Mutating a minibinder against a DUF1007 family protein

The target is a DUF1007 family protein: MFNRFVLKSSYWRRVLVVALVTLSTNANAHPHSWIGNQLTVNGKGTLVDSISMEWVFDPFTSAYALDGDFSVFDSEETAHKEAVRLMSNLLNTHYFTYLYVDGEPLKFRLPEVYTLTKRGRRMVLNFTLPLSRAIDVSTQELDVQVYDNTYFIDISWKDPSTVTLSPDVSGKCRTTLETPSPSQEILDYANSLGIDEQGDDDLGAHFSQKVSIHCE

The starting binder is: MTKEEFEEKAESIIKQAQQSDDEEEKEKLFDKLLDLIEEFSKEQGSEEPDLFNRIIELAFVAQAAYYARFIQ

Co-folded model of the target and the binder:
């Protein structure tokens, strides 16, 4: 008698979807979501007081976040509501952002400046993180990392040109961008993970780039 | 479109993209899938959240297979 409830049409549809997923399992890989990052380090002279980022989301991540409704950008009001929602969700992961001053963690304040726009089929988030205190980068090193620890999302700077200093920062200051070289074993592990699988706690750290700010 | 039409079309596009060896063909198929998702969302997306989210998850699988690469 109970077996007839299992054979409902929704059950058959679920069986079909599972078969499609299993056919694609060899092609599954972490990450499943991509964010292109641009960073501006803000300040005056040798004092850095905030960082600004532009995140460009891949088209499917954008569609997922917007429930497929890109018309939210036709109105400032609806675009702002989506921005508030996204910024609130990102607070739970501290915007995937890790700051260090001479190797010691630095906090940042709640972002008050942010906008959400679209660029074609890509969602674009611009926001500013105020540092909890100004950092004199002539005497201390400021390091910035932006990554998802589970490596479900890849957040990356394409090249050094995506990292800039704002115009009021001293011309004697420079940024550097370090790109990791994870082992083939780490690459193979990341490539083995399906969409329902979470990487080890430190997986994302193996892929994390580091921006450092130095003054001469 | 109906829920059944959306599911059938979306799954067909994803299957074709997974089977293709041509990157330009994959890109065109993914654009079609995004068009389909936008159309369904305008008409019925909020009424069928589980199906919509499932199709997006399958698209992530297809995209990961397409865009899997070394660190840039």
């Amino acid at each position: 008698m109970f077996n007839r409830f299992v054979l409902k049409s929704s059950y058959w549809r679920r069986v079909l979807v599972v078969a499609l997923v299993t056919l694609s399992t060899n092609a599954n890989a972490h990450p499943h979501s991509w964010i292109g990052n641009q960073l501006t380090v803000n300040g005056k002279g040798t004092l850095v007081d905030s960082i600004s980022m532009e995140w460009v989301f891949d088209p499917f991540t954008s569609a997922y976040a917007l429930d497929g409704d890109f018309s939210v950008f036709d109105s400032e009001e609806t675009a702002h509501k989506e921005a508030v929602r996204l910024m609130s969700n990102l607070l739970n992961t501290h915007y995937f952002t890790y700051l260090y001053v001479d190797g010691e963690p630095l906090k940042f304040r709640l972002p008050e400046v942010y906008t959400l726009t679209k660029r074609g089929r890509r969602m674009v988030l611009n926001f500013t993180l105020p540092l909890s205190r100004a950092i004199d980068v002539s005497t201390q090193e400021l390091d910035v990392q932006v990554y998802d620890n589970t490596y479900f999302i890849d957040i990356s700077w394409k090249d050094p040109s995506t990292v800039t200093l704002s115009p009021d920062v001293s011309g004697k200051c420079r940024t550097t961008l370090e790109t990791p070289s994870p082992s083939q074993e780490i690459l193979d592990y990341a490539n083995s993970l399906g969409i329902d699988e979470q990487g080890d706690d430190d997986l994302g750290a193996h892929f994390s780039q580091k921006v450092s700010i130095h003054c001469e | 479109m109906t829920k059944e039409e959306f599911e059938e079309k979306a799954e067909s596009i994803i299957k074709q993209a997974q089977q293709s060896d041509d990157e330009e063909e994959k890109e065109k198929l993914f654009d079609k899938l995004l068009d389909l998702i936008e159309e369904f969302s305008k008409e019925q997306g909020s009424e069928e959240p589980d199906l919509f989210n499932r199709i997006i998850e399958l698209a992530f699988v297809a995209q990961a297979a397409y865009y899997a690469r070394f660190i840039q």

Every structure and every effect on binding described here is computed rather than measured.

1. What happens when the starting binder, our first incumbent, takes N53->K and I56->A in helix 3? Result: The pair is predicted to diminish binding. In the incumbent, I56 rests against the target's Y64 and N53 grazes it, while the mutant cannot be placed reliably. Alanine probably covers that aromatic ring poorly, although the lysine may share the blame.

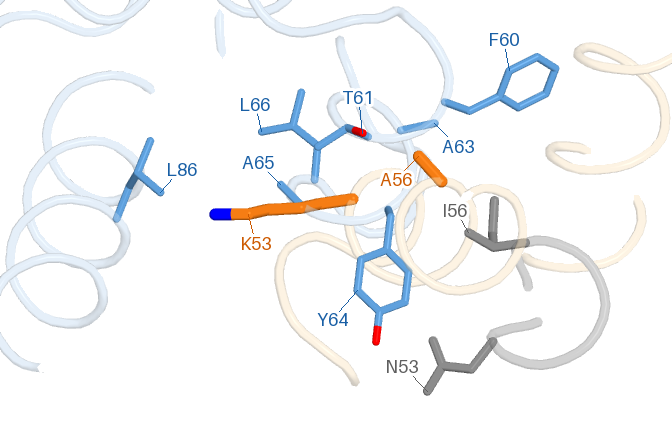
N53->K and I56->A near target T61, Y64 and A65, with old side chains gray, new ones orange and target residues blue. The close-ups each come from a single predicted structure, whose polar contacts are dashed; a bond that most other predictions lack is treated as absent in the text.

2. What does Q18->H do in the binder's first helix? Result: Predicted binding diminishes. Q18 has no lasting contact with the target, yet the histidine mutant lacks a dependable pose. The contacts do not explain this loss.

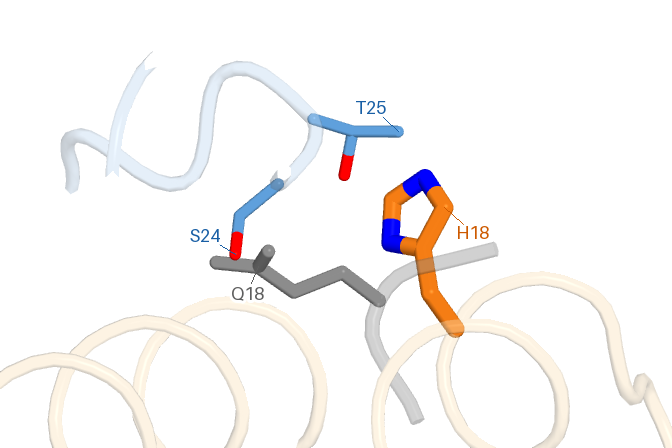
Q18->H with target S24 and T25.

3. How does the binder fare with A59->Y, A64->Y, Y67->F and R69->M, all in helix 3? Result: Together they are expected to diminish binding, and no clear pose emerges. The incumbent's A59 sits against target F60, Y67 meets target W34, and A64 skims target A29, P31, H32 and W34. R69 has no steady partner. Tyrosines may be too bulky for the two alanine sites.

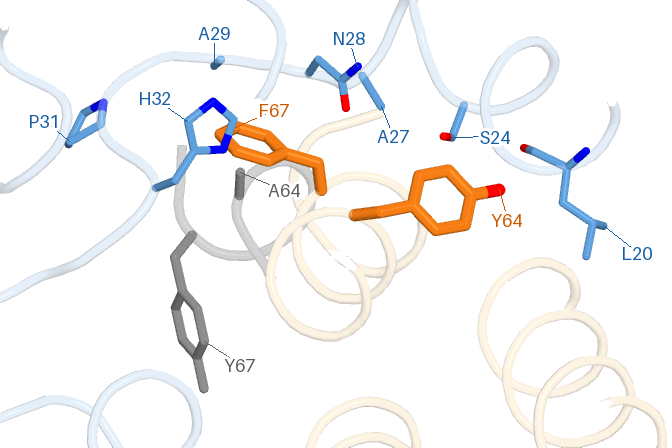
A64->Y and Y67->F with target A27, A29, P31 and H32.

4. What follows from E7->D in helix 1 with R54->K, E57->A and L58->G in helix 3? Result: Predicted binding is essentially unchanged, so the incumbent stays. The binder adopts a different pose, in which K54 forms a new salt bridge with target D67 and leans on target A65. Position 57 loses its contact with target I195, G58 brushes target Y64, and position 7 remains uninvolved. Gains and losses may cancel.

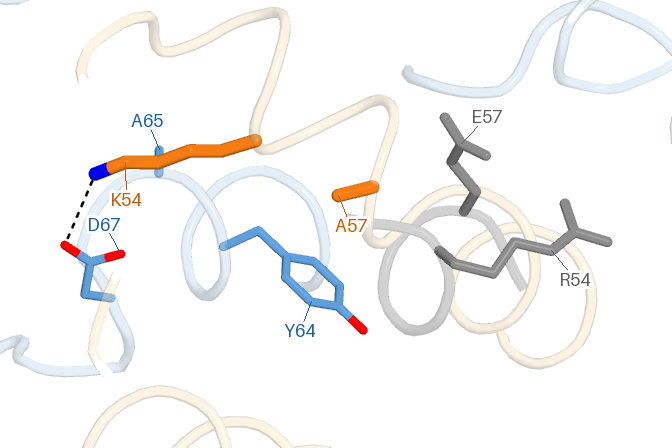
R54->K and E57->A with target Y64, A65 and D67.

5. What if helix 2 takes L33->P and D35->K while helix 3 takes L58->I and I71->K? Result: This mutant is predicted to diminish binding, and its placement is uncertain. Of the original residues, L33 touches target F60, D35 pairs with target R121, I71 touches target F207, and L58 has no regular partner. Proline tends to break helices, and K35 would put a positive charge beside arginine, so several causes are plausible.

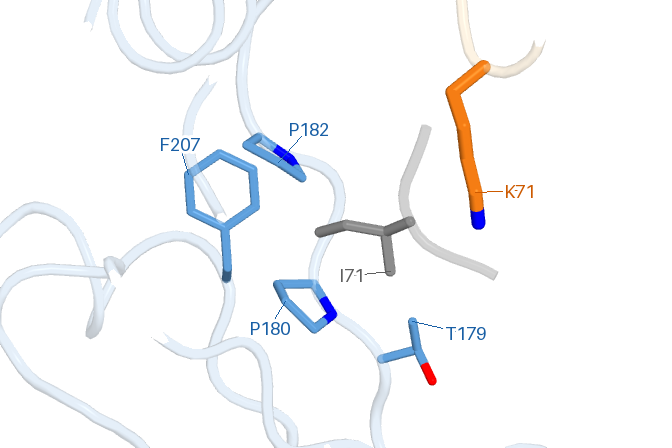
I71->K with target P180, P182 and F207.

6. How do L34->K in helix 2 and A64->E in helix 3 affect the binder? Result: Binding diminishes in the prediction, with no trustworthy pose. The incumbent's L34 nestles against target P59, F60 and R121, and A64 lies close to target P31 and W34. Burying a charge is costly, which could count against either mutation.

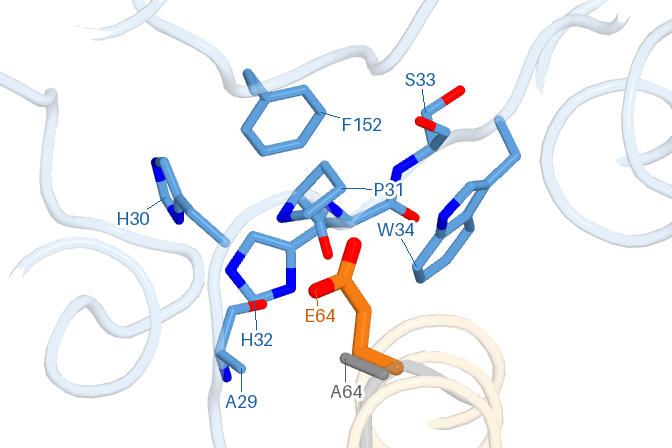
A64->E with target A29, P31, H32 and W34.

7. What comes of A68->K alone, late in helix 3? Result: It is predicted to boost binding greatly, and the mutant becomes the incumbent. Alanine only grazes target A29, whereas lysine hydrogen-bonds to target N191. The binder's Y67 also gains a hydrogen bond to target R122. A long side chain with a polar tip can apparently reach partners that a methyl group cannot.

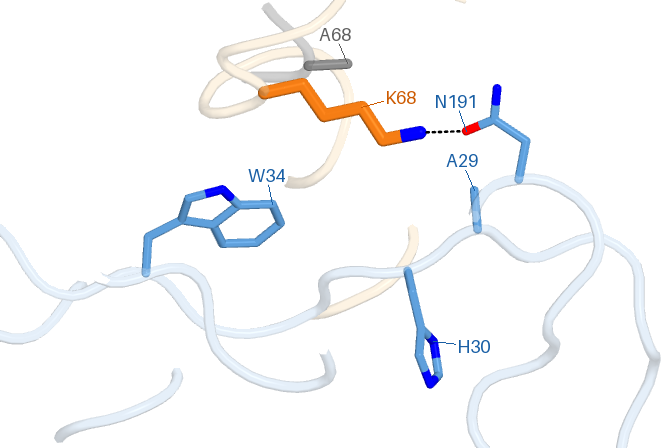
A68->K with target A29, W34 and N191.

8. With K68 in place, what does E57->G do in helix 3? Result: The mutation diminishes predicted binding. In the incumbent, E57 forms a salt bridge with target R4 and lies against target I195, while glycine merely brushes target L16 and I195. The binder's R54 and L58 pick up target A19 and L23, respectively, but in this background that seems too little compensation.

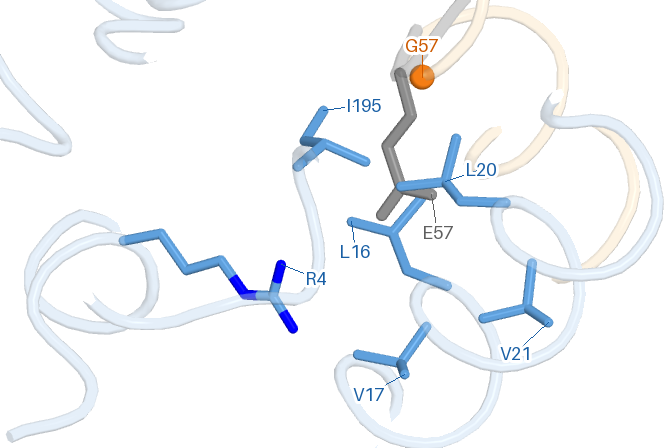
E57->G with target R4, L16 and I195.

9. What about K28->R in helix 2 with D50->E, E57->G and R69->E in helix 3? Result: A large boost in binding is predicted, and all four pass into the new incumbent. Positions 28 and 50 have no steady target contact before or after. Position 57 gives up its salt bridge to target R4, and position 69 loses target D154, S156 and F207. The pose shifts: K68 trades target N191 for the backbone of target A29, Q63 leaves target W34 and hydrogen-bonds to the backbone of target F60, and A64 meets target H32. Since E57->G alone is unfavorable, the benefit presumably depends on its companions, perhaps through this repositioning.

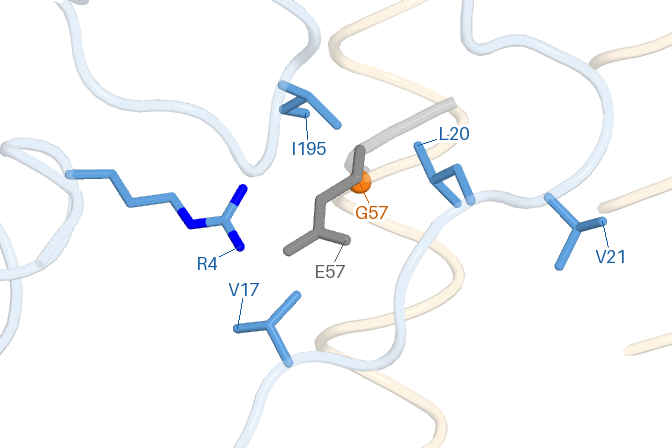
E57->G with target R4, V17, L20 and I195.

10. Where do R54->V and Y67->W, both in helix 3, take the design? Result: They are predicted to diminish binding sharply, leaving no convincing pose. The incumbent's R54 touches target V18, while Y67 fits against target W34 and D58 and hydrogen-bonds to target R122. Tryptophan is larger and lacks the hydroxyl, and valine is short and less suited to helices, so either could be responsible.

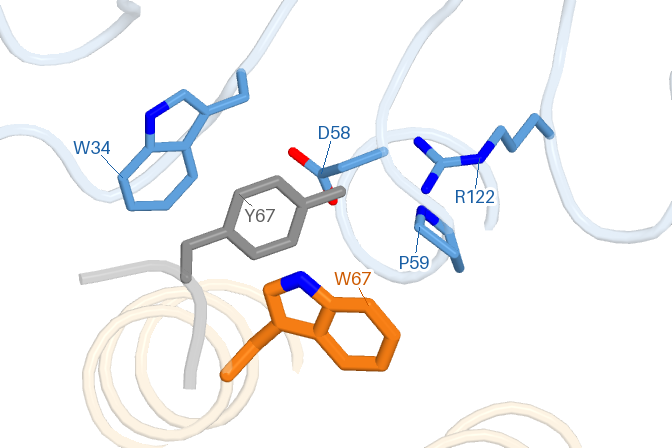
Y67->W with target W34, D58 and R122.

11. What is the effect of N53->D in helix 3? Result: Modelled binding diminishes steeply. Asparagine lightly touches target K8, V15 and Y64, and aspartate keeps only the last. The shapes are similar, which points to the added charge, but such faint contacts do not explain the size of the loss.

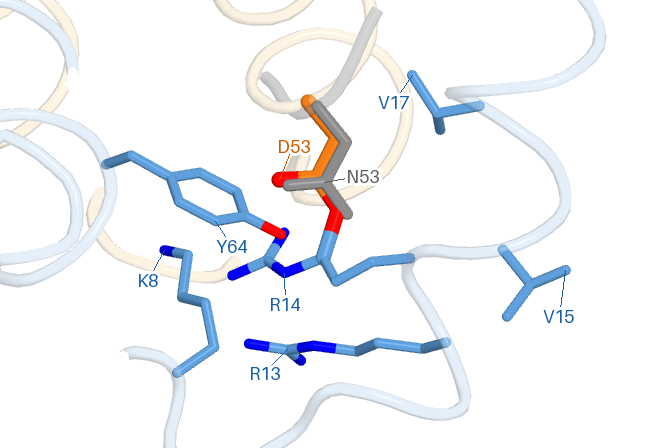
N53->D with target K8, V15 and Y64.

12. How about E23->K in helix 2 with Q72->S at the binder's tail? Result: These are predicted to boost binding, giving a new incumbent. Position 23 has no steady target contact either way, and serine drops the contact of Q72 with target W34. The binder's D31 also loses a backbone hydrogen bond to target R121, and its E38 comes near the like-charged target D69. None of this accounts for the gain.

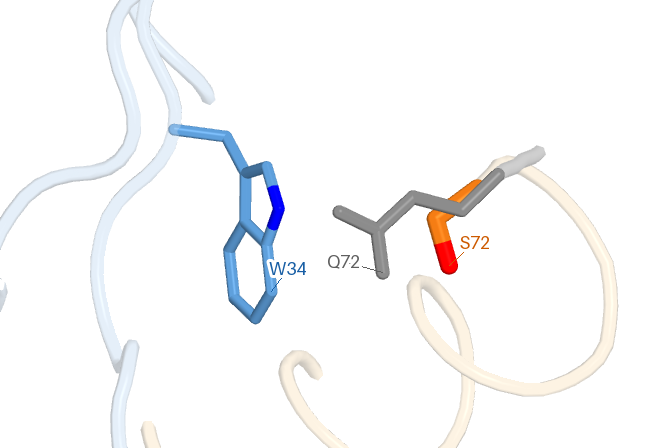
Q72->S with target W34.

13. What happens with S41->N in helix 2 plus N53->D, F60->P and Q63->L in helix 3? Result: Binding is expected to diminish greatly, and the mutant has no reliable placement. The incumbent's own F60 lies against target F60, T61, Y64 and I195, and its N53 touches target V15. S41 hydrogen-bonds to the backbone of target D67, and Q63 to target D58 and the backbone of target F60. Proline removes a well-connected ring and may distort the helix, leucine's side chain cannot hydrogen-bond, and N53->D is already unfavorable alone. Their shares cannot be separated.

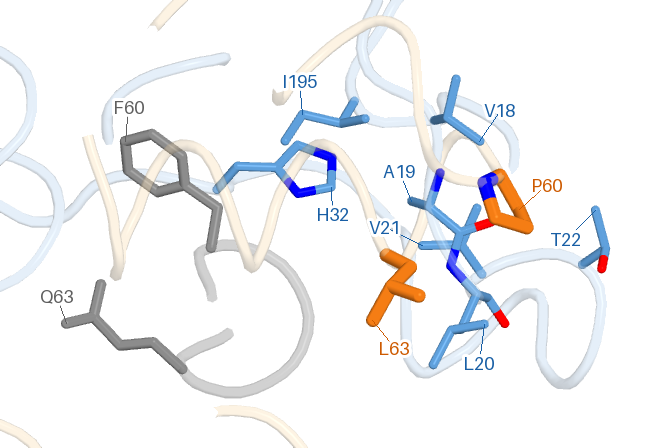
F60->P and Q63->L with target L20, H32 and I195.

14. Does E50->A in helix 3 alter the picture? Result: It leaves predicted binding about level, and the incumbent keeps E50. Neither side chain steadily engages the target. The binder's E38 is no longer close to target D69, which suggests that this pairing of like charges costs little.

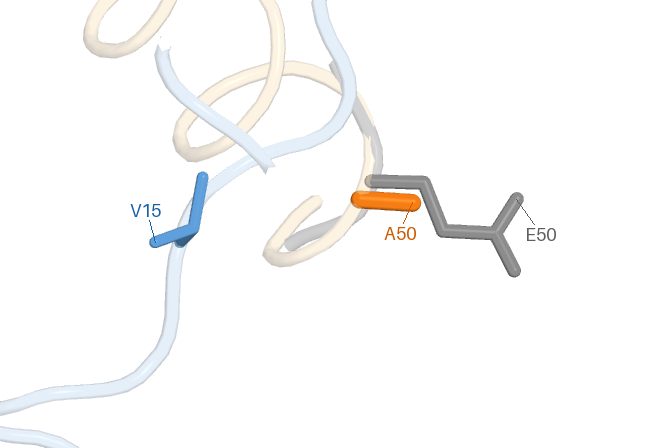
E50->A with target V15.

15. What does D31->W bring to helix 2? Result: It is predicted to diminish binding severely. Aspartate only skims target R121, and with tryptophan no credible pose is found. The large ring may crowd the area around target P59 and R121.

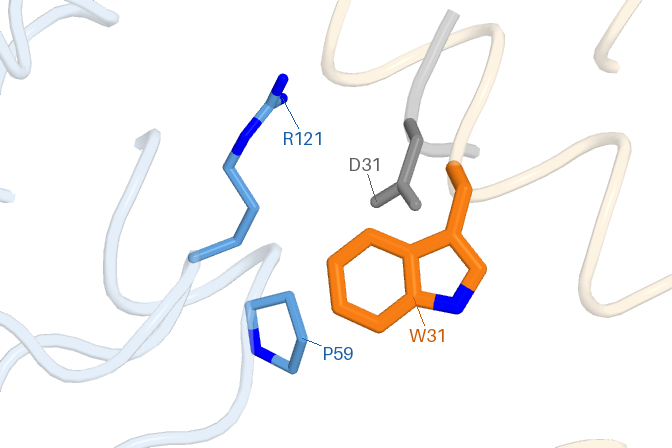
D31->W with target P59 and R121.

16. How does the binder respond to D31->Q, L34->I and I37->E in helix 2 with A64->T in helix 3? Result: Computed binding is much diminished, and the pose is unresolved. In the incumbent, L34 and I37 both press on target F60, A64 sits against target W34, and D31 grazes target R121. Glutamate would bring charge into a nonpolar patch, and the beta-branched isoleucine and threonine may fit poorly, though no single cause is isolated.

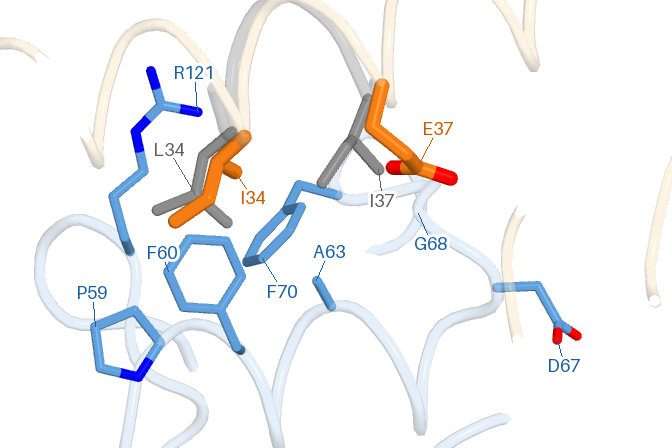
L34->I and I37->E with target P59, F60 and R121.

The best design overall is mutant 12, which carries E23->K, K28->R, D50->E, E57->G, A68->K, R69->E and Q72->S and is predicted to bind far better than the start.

Its sequence is: MTKEEFEEKAESIIKQAQQSDDKEEKERLFDKLLDLIEEFSKEQGSEEPELFNRIIGLAFVAQAAYYKEFIS

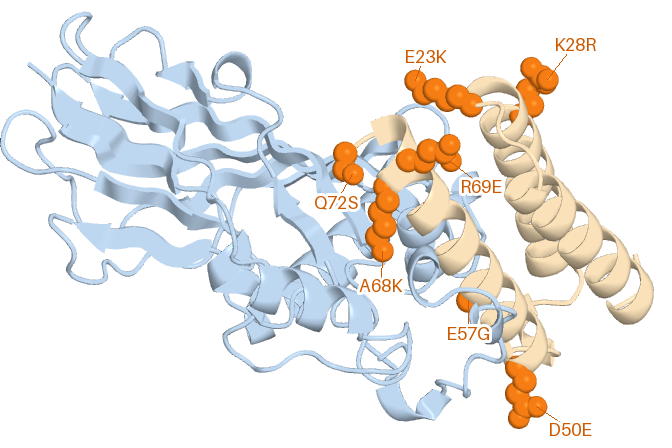
The whole final complex, with the target pale blue, the binder pale orange and side chains that differ from the start as orange spheres.

What, then, does this target want from a binder? The predictions favor a nonpolar cradle for the target's F60, built from the binder's F30, L33, L34, I37, A59 and F60, with the binder's I56 and F60 covering target Y64. Polar contacts surround it: acidic D35 and E38 pair with target R121, while S41, Q63 and Y67 hydrogen-bond to the target's D67 backbone, D58 and R122, respectively. Lysine at binder position 68 is the only gain traced to a single mutation, and in the final model it reaches the backbone of target A29 and P31 and lies against target W34.

The predictions disfavor aspartate at binder position 53, tryptophan at 31 and histidine at 18. Less directly, since the evidence comes from combined mutations, they favor keeping 59 and 64 small, 34 and 37 uncharged, and the contact helices free of proline. Glycine at 57 depends on context, faring worse alone yet appearing in the best design.